Substitutions in a minibinder against a bacterial polyketide cyclase

The target was a bacterial polyketide cyclase.

Target sequence: MEPLTLNNPPAVNVQMLIRVPARDAFQAFIDPDITSNFWFSRSDGPLKVGIPNRFYFDMYNISGPVNVMSIEEDKRIQIEWGDAPHDSRVEWTFEDRGDNTTLVKICNNGFSGDGDSQMAIAIDSMGGFAMLLAGAKAWLEHNIELKLTSDSFPDGHP

Starting binder sequence: MSEVEKLRAEFQSLIKELKELANETKSEAVREVAELYIDFLEEQEKNIPDDPKIAKRMYELLIEVAKKAIKLIKRLMAQ

All structures and binding effects described here were computed, and confirming them would take experiments.

1. The substitution Y37F, in helix 2 of the binder, greatly reduced predicted binding. In the starting design, which served as the parent sequence, Tyr37 lay against the target's Met126. Phenylalanine keeps the ring and drops only the hydroxyl, yet the candidate could not be placed reliably on the target. The hydroxyl therefore seemed to matter, although the Met126 contact did not explain why.

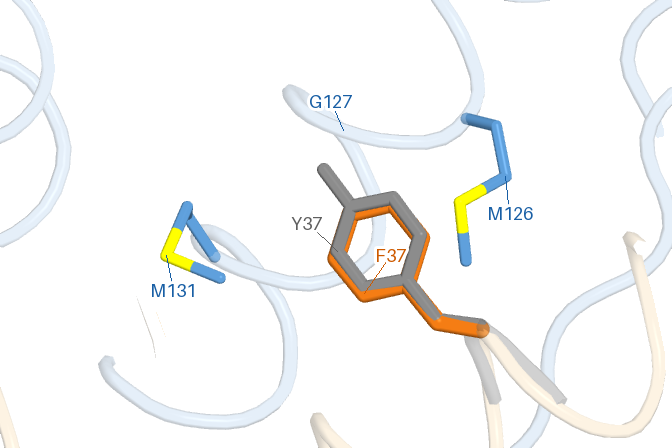
Y37F overlaid on the parent pose, with the old side chain in gray, the new one in orange and target residues Met126, Gly127 and Met131 in blue. Each close-up shows one of several predicted models, with close polar atoms joined by dashes; only those that persist from model to model count as bonds in the text.

2. With F40V, also in helix 2, predicted binding was essentially unchanged. Phe40 had rested on the target's Ile123 and Met126, whereas the smaller valine met Val14 and Met126 in a shifted pose. The binder's Val33 and Leu36 gained contacts with target Ala134 and Met16, respectively, and its Tyr37 formed a hydrogen bond to the backbone of target Gly127. However, binder Glu28 lost its salt bridges to target Arg19 and Lys137. Gains and losses may have cancelled, and the parent sequence was kept.

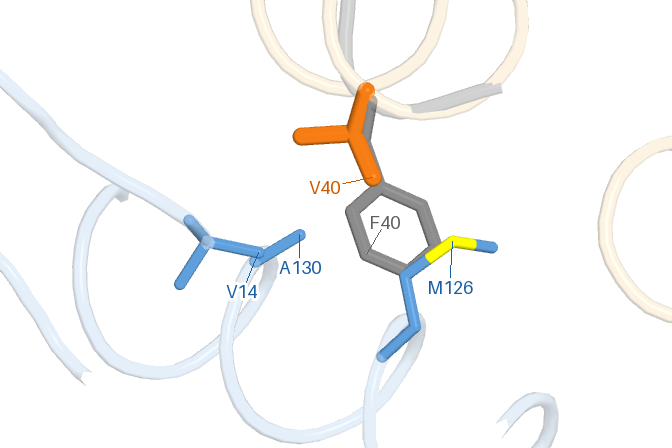
F40V near target Val14, Met126 and Ala130, with the parent binder overlaid on the new pose.

3. Combining I54L and M58Q in helix 3 reduced predicted binding sharply. Ile54 had only grazed the target's N-terminal stretch from Glu2 to Thr5, while Met58 sat against Leu4 and Leu6 of the same tail. No dependable arrangement of the complex emerged. A polar amide is plausibly a poor partner for two leucines, but neither substitution was tested alone, and both were discarded.

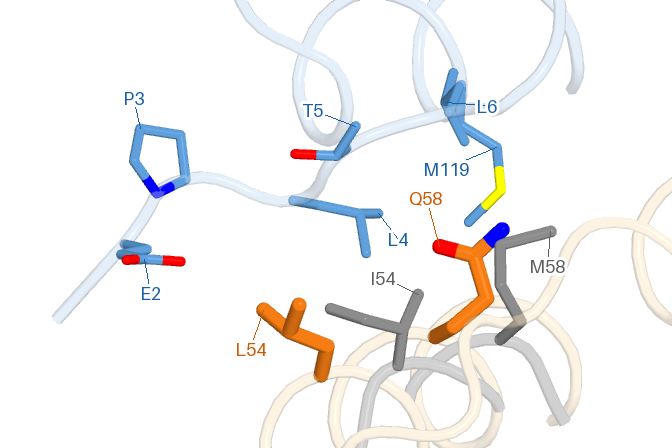
M58Q and I54L beside target Glu2 through Leu6 and Met119.

4. A candidate carrying E32Q in helix 2 and K53Y in helix 3 had much reduced predicted binding. In the parent sequence, Glu32 leaned on the target's Met16 and Lys53 just reached the target's Glu2. Each substitution removed a charge, and the binder's position became uncertain. Neither residue had formed a salt bridge with the target, so the contacts offered no clear explanation.

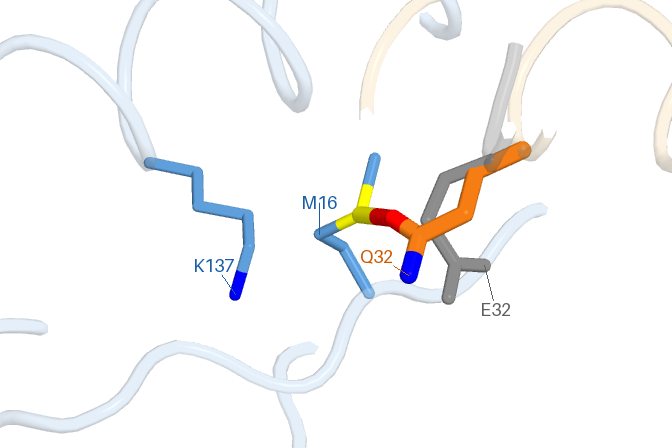
E32Q with target Met16 and Lys137.

5. Predicted binding was strongly reduced by R57Y in helix 3. Arg57 had lain along the target's Met1, Glu2 and Leu4, donated a hydrogen bond to the Glu2 backbone and formed a salt bridge with target Asp116. Tyrosine lacks both the positive charge and the flexible reach that let arginine engage the tail and a helix at once. This probably explained why the candidate had no well-defined place on the target, and Arg57 was retained.

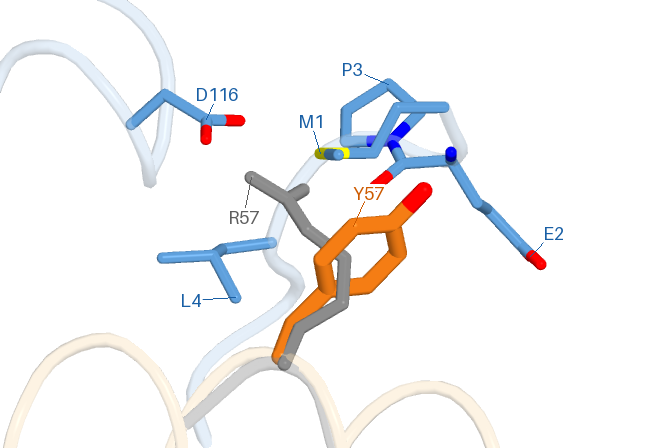
R57Y overlaid on the parent pose, with target Met1 through Leu4 and Asp116.

6. When Y37F was paired with Q44M in helix 2, predicted binding was reduced by a wide margin. Tyr37 had contacted target Met126, and Gln44 had only brushed target Pro10, Ala11 and Met119. The modelled complex was too uncertain for new contacts to be read. Because Y37F alone had caused a similar loss, the result said little about Met44. The parent sequence remained the starting design.

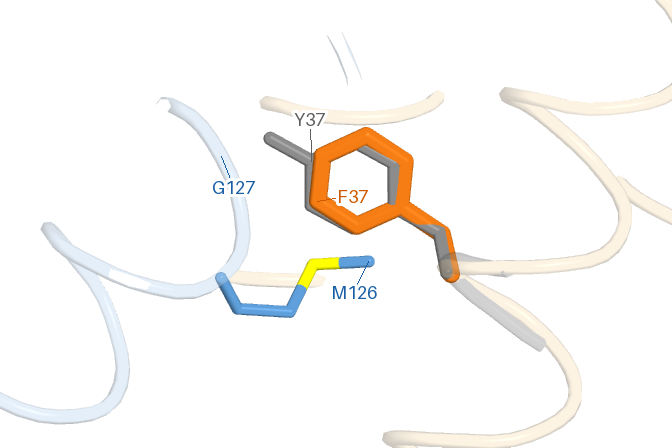
Y37F from this pair overlaid on the parent pose, next to target Met126 and Gly127.

7. Together, L36Q in helix 2 and P49S in the following loop improved predicted binding. Leu36 had touched the target's Val14 and Ala130. Glutamine kept the Val14 contact and added a hydrogen bond to the backbone of target Gln15, a strand residue within reach of its amide. Ser49 barely reached target Asn7, against which the proline had rested. Binder Met58 lost contact with target Leu6, and binder Arg75 lost its hydrogen bond to the backbone of target Asp151. Either the new hydrogen bond or a more flexible loop could have outweighed these losses. Both substitutions entered the parent sequence.

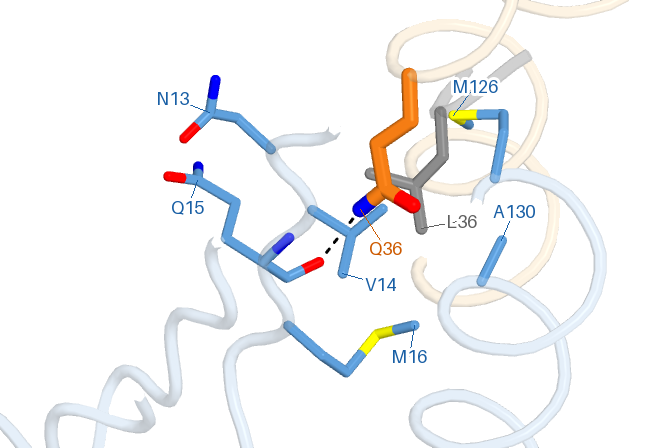
L36Q among target Asn13 through Met16, Met126 and Ala130.

8. The neighbouring substitutions Q36I and Y37F greatly reduced predicted binding relative to the new parent sequence. Ile36 gave up the hydrogen bond to target Gln15 and made nonpolar contacts with Val14, Met126 and Ala130. Phe37 stayed against target Met126, while binder Met58 lost touch with target Leu4. The earlier results made Y37F the likelier cause, but this candidate could not separate the two, and neither was kept.

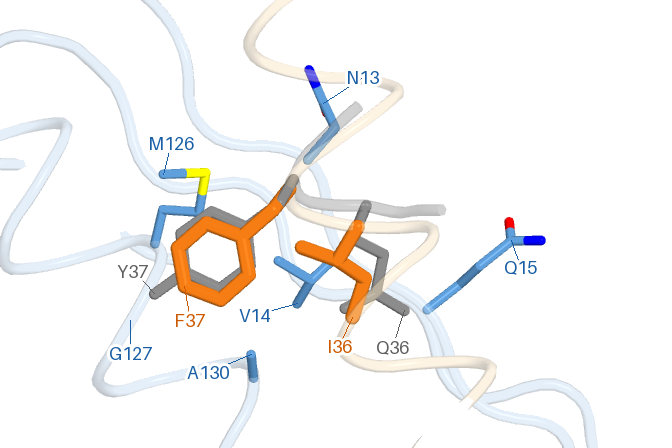
Q36I and Y37F with target Asn13 through Gln15, Met126, Gly127 and Ala130.

9. For F40I in helix 2 with R57Q in helix 3, predicted binding was severely reduced. Phe40 had covered Ala122, Ile123 and Met126 on a target helix, and Arg57 had linked the target's tail to Asp116. Isoleucine offers less surface than an aromatic ring, and glutamine can form hydrogen bonds but no salt bridge. Either loss might have left the binder without a reliable placement, although the earlier tolerance of valine at position 40 cast more suspicion on R57Q.

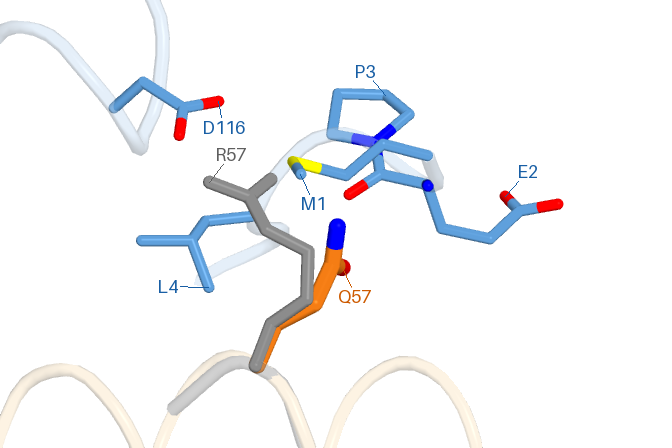
R57Q overlaid on the parent pose, near target Met1 through Leu4 and Asp116.

10. Introducing V33F and F40Y into helix 2 left predicted binding far reduced. Val33 had fitted against the target's Ala130 and Met131, where a phenyl ring may have been too bulky. Tyrosine at position 40 added a hydroxyl to a ring that had faced the nonpolar target residues Ala122, Ile123 and Met126. With no trustworthy model of the complex, crowding and burial of a polar group both remained conjectures.

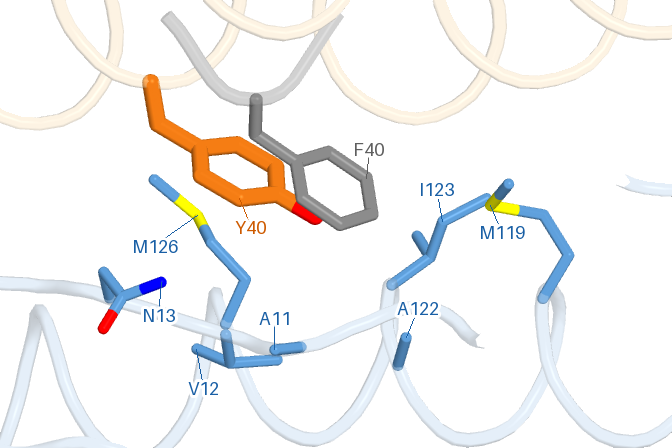
F40Y with target Ala11 through Asn13, Met119, Ala122, Ile123 and Met126.

11. F40L in helix 2 and K53E in helix 3 also reduced predicted binding substantially. The candidate found no convincing position on the target. Leucine may have fitted the Phe40 site poorly, though size alone could not be the reason, since valine had been tolerated. Lys53 had no consistent target contact in this parent sequence, but it had earlier been near target Glu2, which a glutamate might repel. Both substitutions were dropped without the cause being resolved.

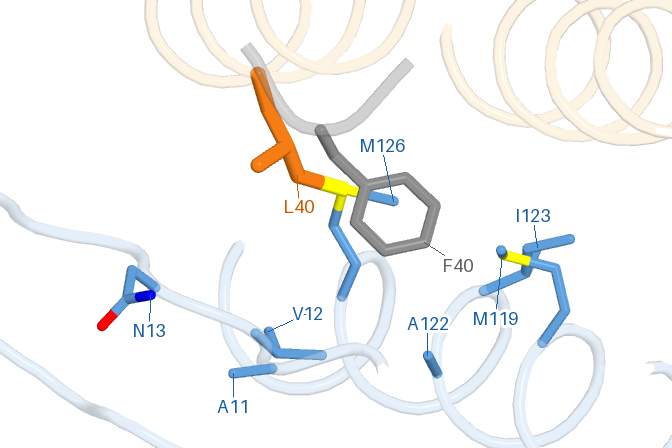
F40L with target Ala11 through Asn13, Met119, Ala122, Ile123 and Met126.

12. Y37F alone, now in the parent sequence containing Gln36 and Ser49, reduced predicted binding. Phe37 maintained the contact with target Met126 and also touched Gly127, so lost packing did not account for the result. The hydrogen bond seen in candidate 2 suggested that the hydroxyl could have a polar role near the target backbone, but the parent sequence showed no such bond. Tyr37 stayed.

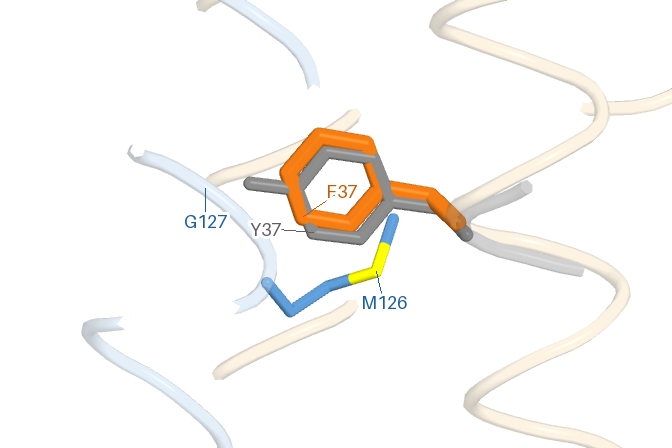
Y37F beside target Met126 and Gly127.

13. Predicted binding was about the same after L61F and L72I in helix 3. Leu61 had contacted the target's Met119 and Ile123, and the larger phenylalanine kept Met119 while exchanging Ile123 for Leu4. Position 72 moved from target Met131 to Phe153. Binder Phe40 and Ile54 gained contacts with target Met119 and Thr5, respectively, and binder Arg75 formed a hydrogen bond to the backbone of target Ser152. One hydrophobic arrangement had apparently replaced another of similar worth, and the pair was not carried forward.

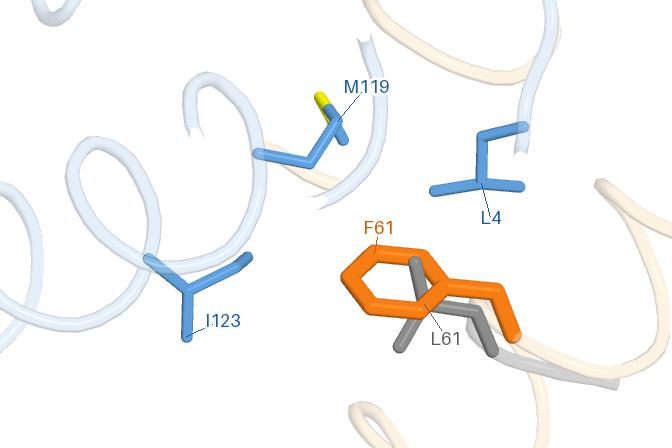
L61F with target Leu4, Met119 and Ile123.

14. The single substitution L61A reduced predicted binding steeply. Alanine made no lasting contact with the target, leaving the patch formed by Met119 and Ile123 without its leucine partner. Binder Met58 also lost contact with target Met119, and a new contact between binder Tyr37 and target Gly127 did not compensate. Taken with the previous candidate, this suggested that position 61 needed a large hydrophobic side chain to span the gap.

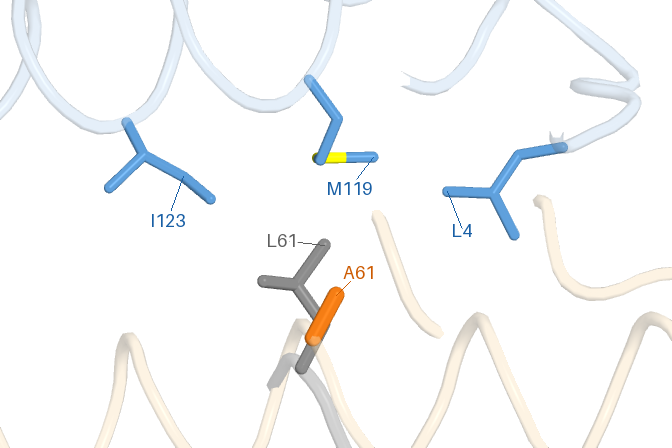
L61A facing target Leu4, Met119 and Ile123.

15. With Q44M in helix 2 and L72K in helix 3, predicted binding was improved. Gln44 had rested on target Met119, and methionine reached both Met119 and Pro10, plausibly a better match for these nonpolar residues. Lys72 preserved the contact with target Met131, as the long hydrocarbon portion of lysine can. Binder Glu32 gained a contact with target Gln15, and binder Met58 regained target Leu6. The benefit belonged to the pair, and both joined Gln36 and Ser49 in the parent sequence.

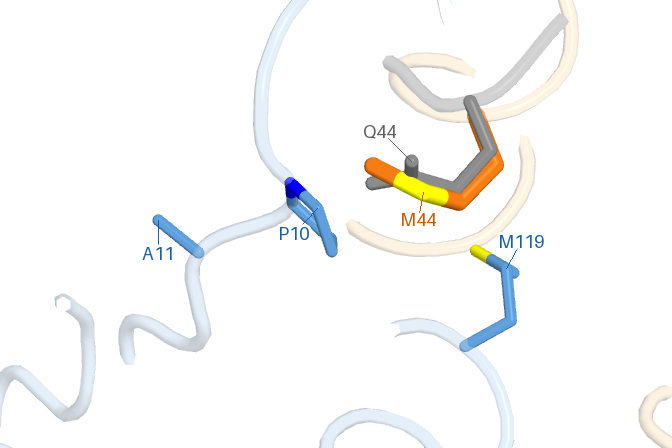
Q44M next to target Pro10, Ala11 and Met119.

16. V30I in helix 2, combined with the reversion K72L, reduced predicted binding. Neither valine nor isoleucine at position 30 consistently touched the target, and both lysine and leucine at position 72 met target Met131. Binder Glu32 lost its contact with target Gln15, but the contacts otherwise explained little. Lysine may have suited this end of the interface better, or Ile30 may have disturbed the binder's own packing. Val30 and Lys72 were kept.

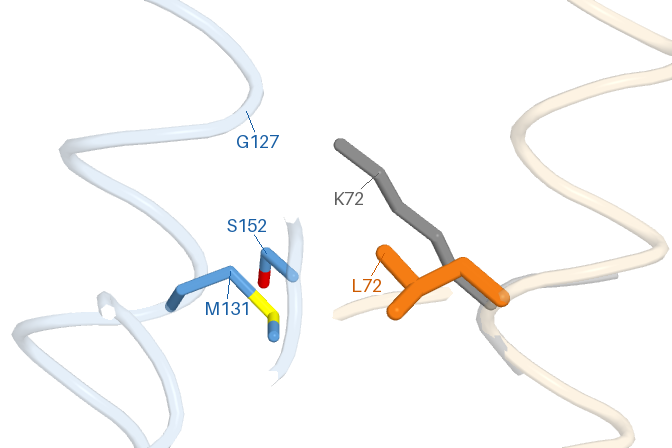
K72L with target Gly127, Met131 and Ser152.

17. Q36I on its own improved predicted binding. Isoleucine traded the hydrogen bond to the backbone of target Gln15 for contacts with Met126 and Ala130, while keeping Val14. Its branched nonpolar side chain thus bridged a target strand and helix, probably filling that space better. Binder Glu32 left target Gln15 and formed a hydrogen bond to the Leu17 backbone, and binder Glu28 settled against target Lys137, though near the like charge of Glu141. Binder Val33 lost target Ala130, and a backbone hydrogen bond from binder Asn47 to target Asn7 was lost. The result pointed to Y37F as the liability in candidate 8, although the parent sequence had since changed. Ile36 was adopted.

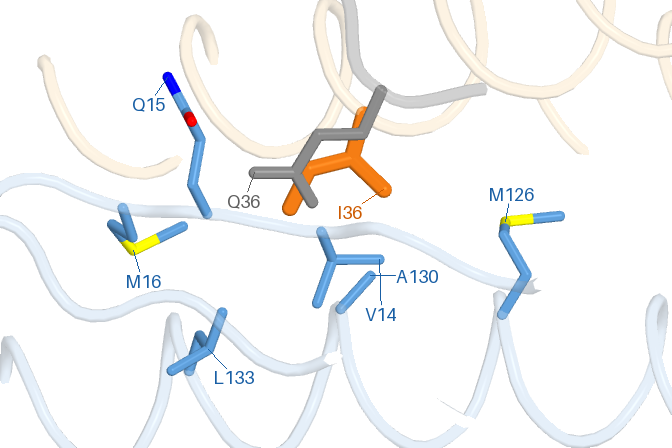
Q36I among target Val14, Gln15, Met16, Met126, Ala130 and Leu133.

Candidate 17 was the best design overall, differing from the start by L36I, Q44M, P49S and L72K. Its predicted binding was greatly improved over the starting design, and its interface was modelled with confidence.

Final binder sequence: MSEVEKLRAEFQSLIKELKELANETKSEAVREVAEIYIDFLEEMEKNISDDPKIAKRMYELLIEVAKKAIKKIKRLMAQ

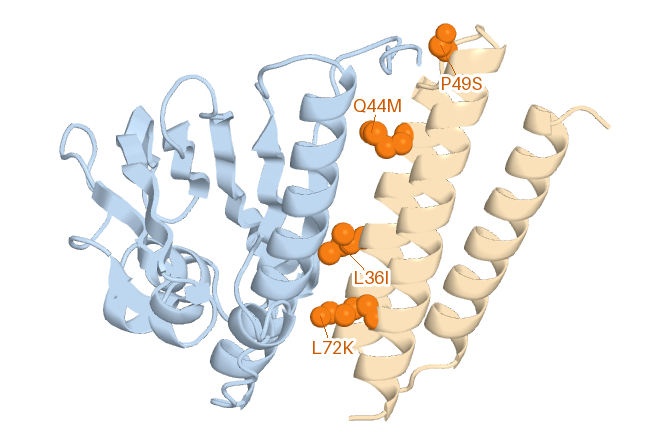
The final complex, with the target in pale blue, the binder in pale orange and the side chains that differ from the start as orange spheres.

Against this target, the predictions favored a hydrophobic binder face covering the helix from Met119 to Met131 and nearby Val14 and Pro10. Binder helix 2 supplied a small Val33, a branched Ile36, aromatic Tyr37 and Phe40, and a flexible Met44. Helix 3 added Met58, Val65 and a large nonpolar residue at position 61.

Around that face, the favored design had polar anchors. Binder Arg57 joined the target's Glu2 backbone to Asp116, and binder Glu28 paired with target Arg19 and Lys137. The binder's Glu32 and Asn47 formed hydrogen bonds to the target backbone, while its Lys72 lay against target Met131 and bonded to Ser152.

The predictions most clearly disfavored removing the hydroxyl of binder Tyr37, replacing Arg57 with tyrosine and shrinking Leu61 to alanine. Added bulk at position 33, glutamine at 32, 57 or 58, replacement of Lys53, and isoleucine, leucine or tyrosine at 40 also accompanied large predicted losses, but only in pairs of substitutions, so the case for avoiding each was less certain.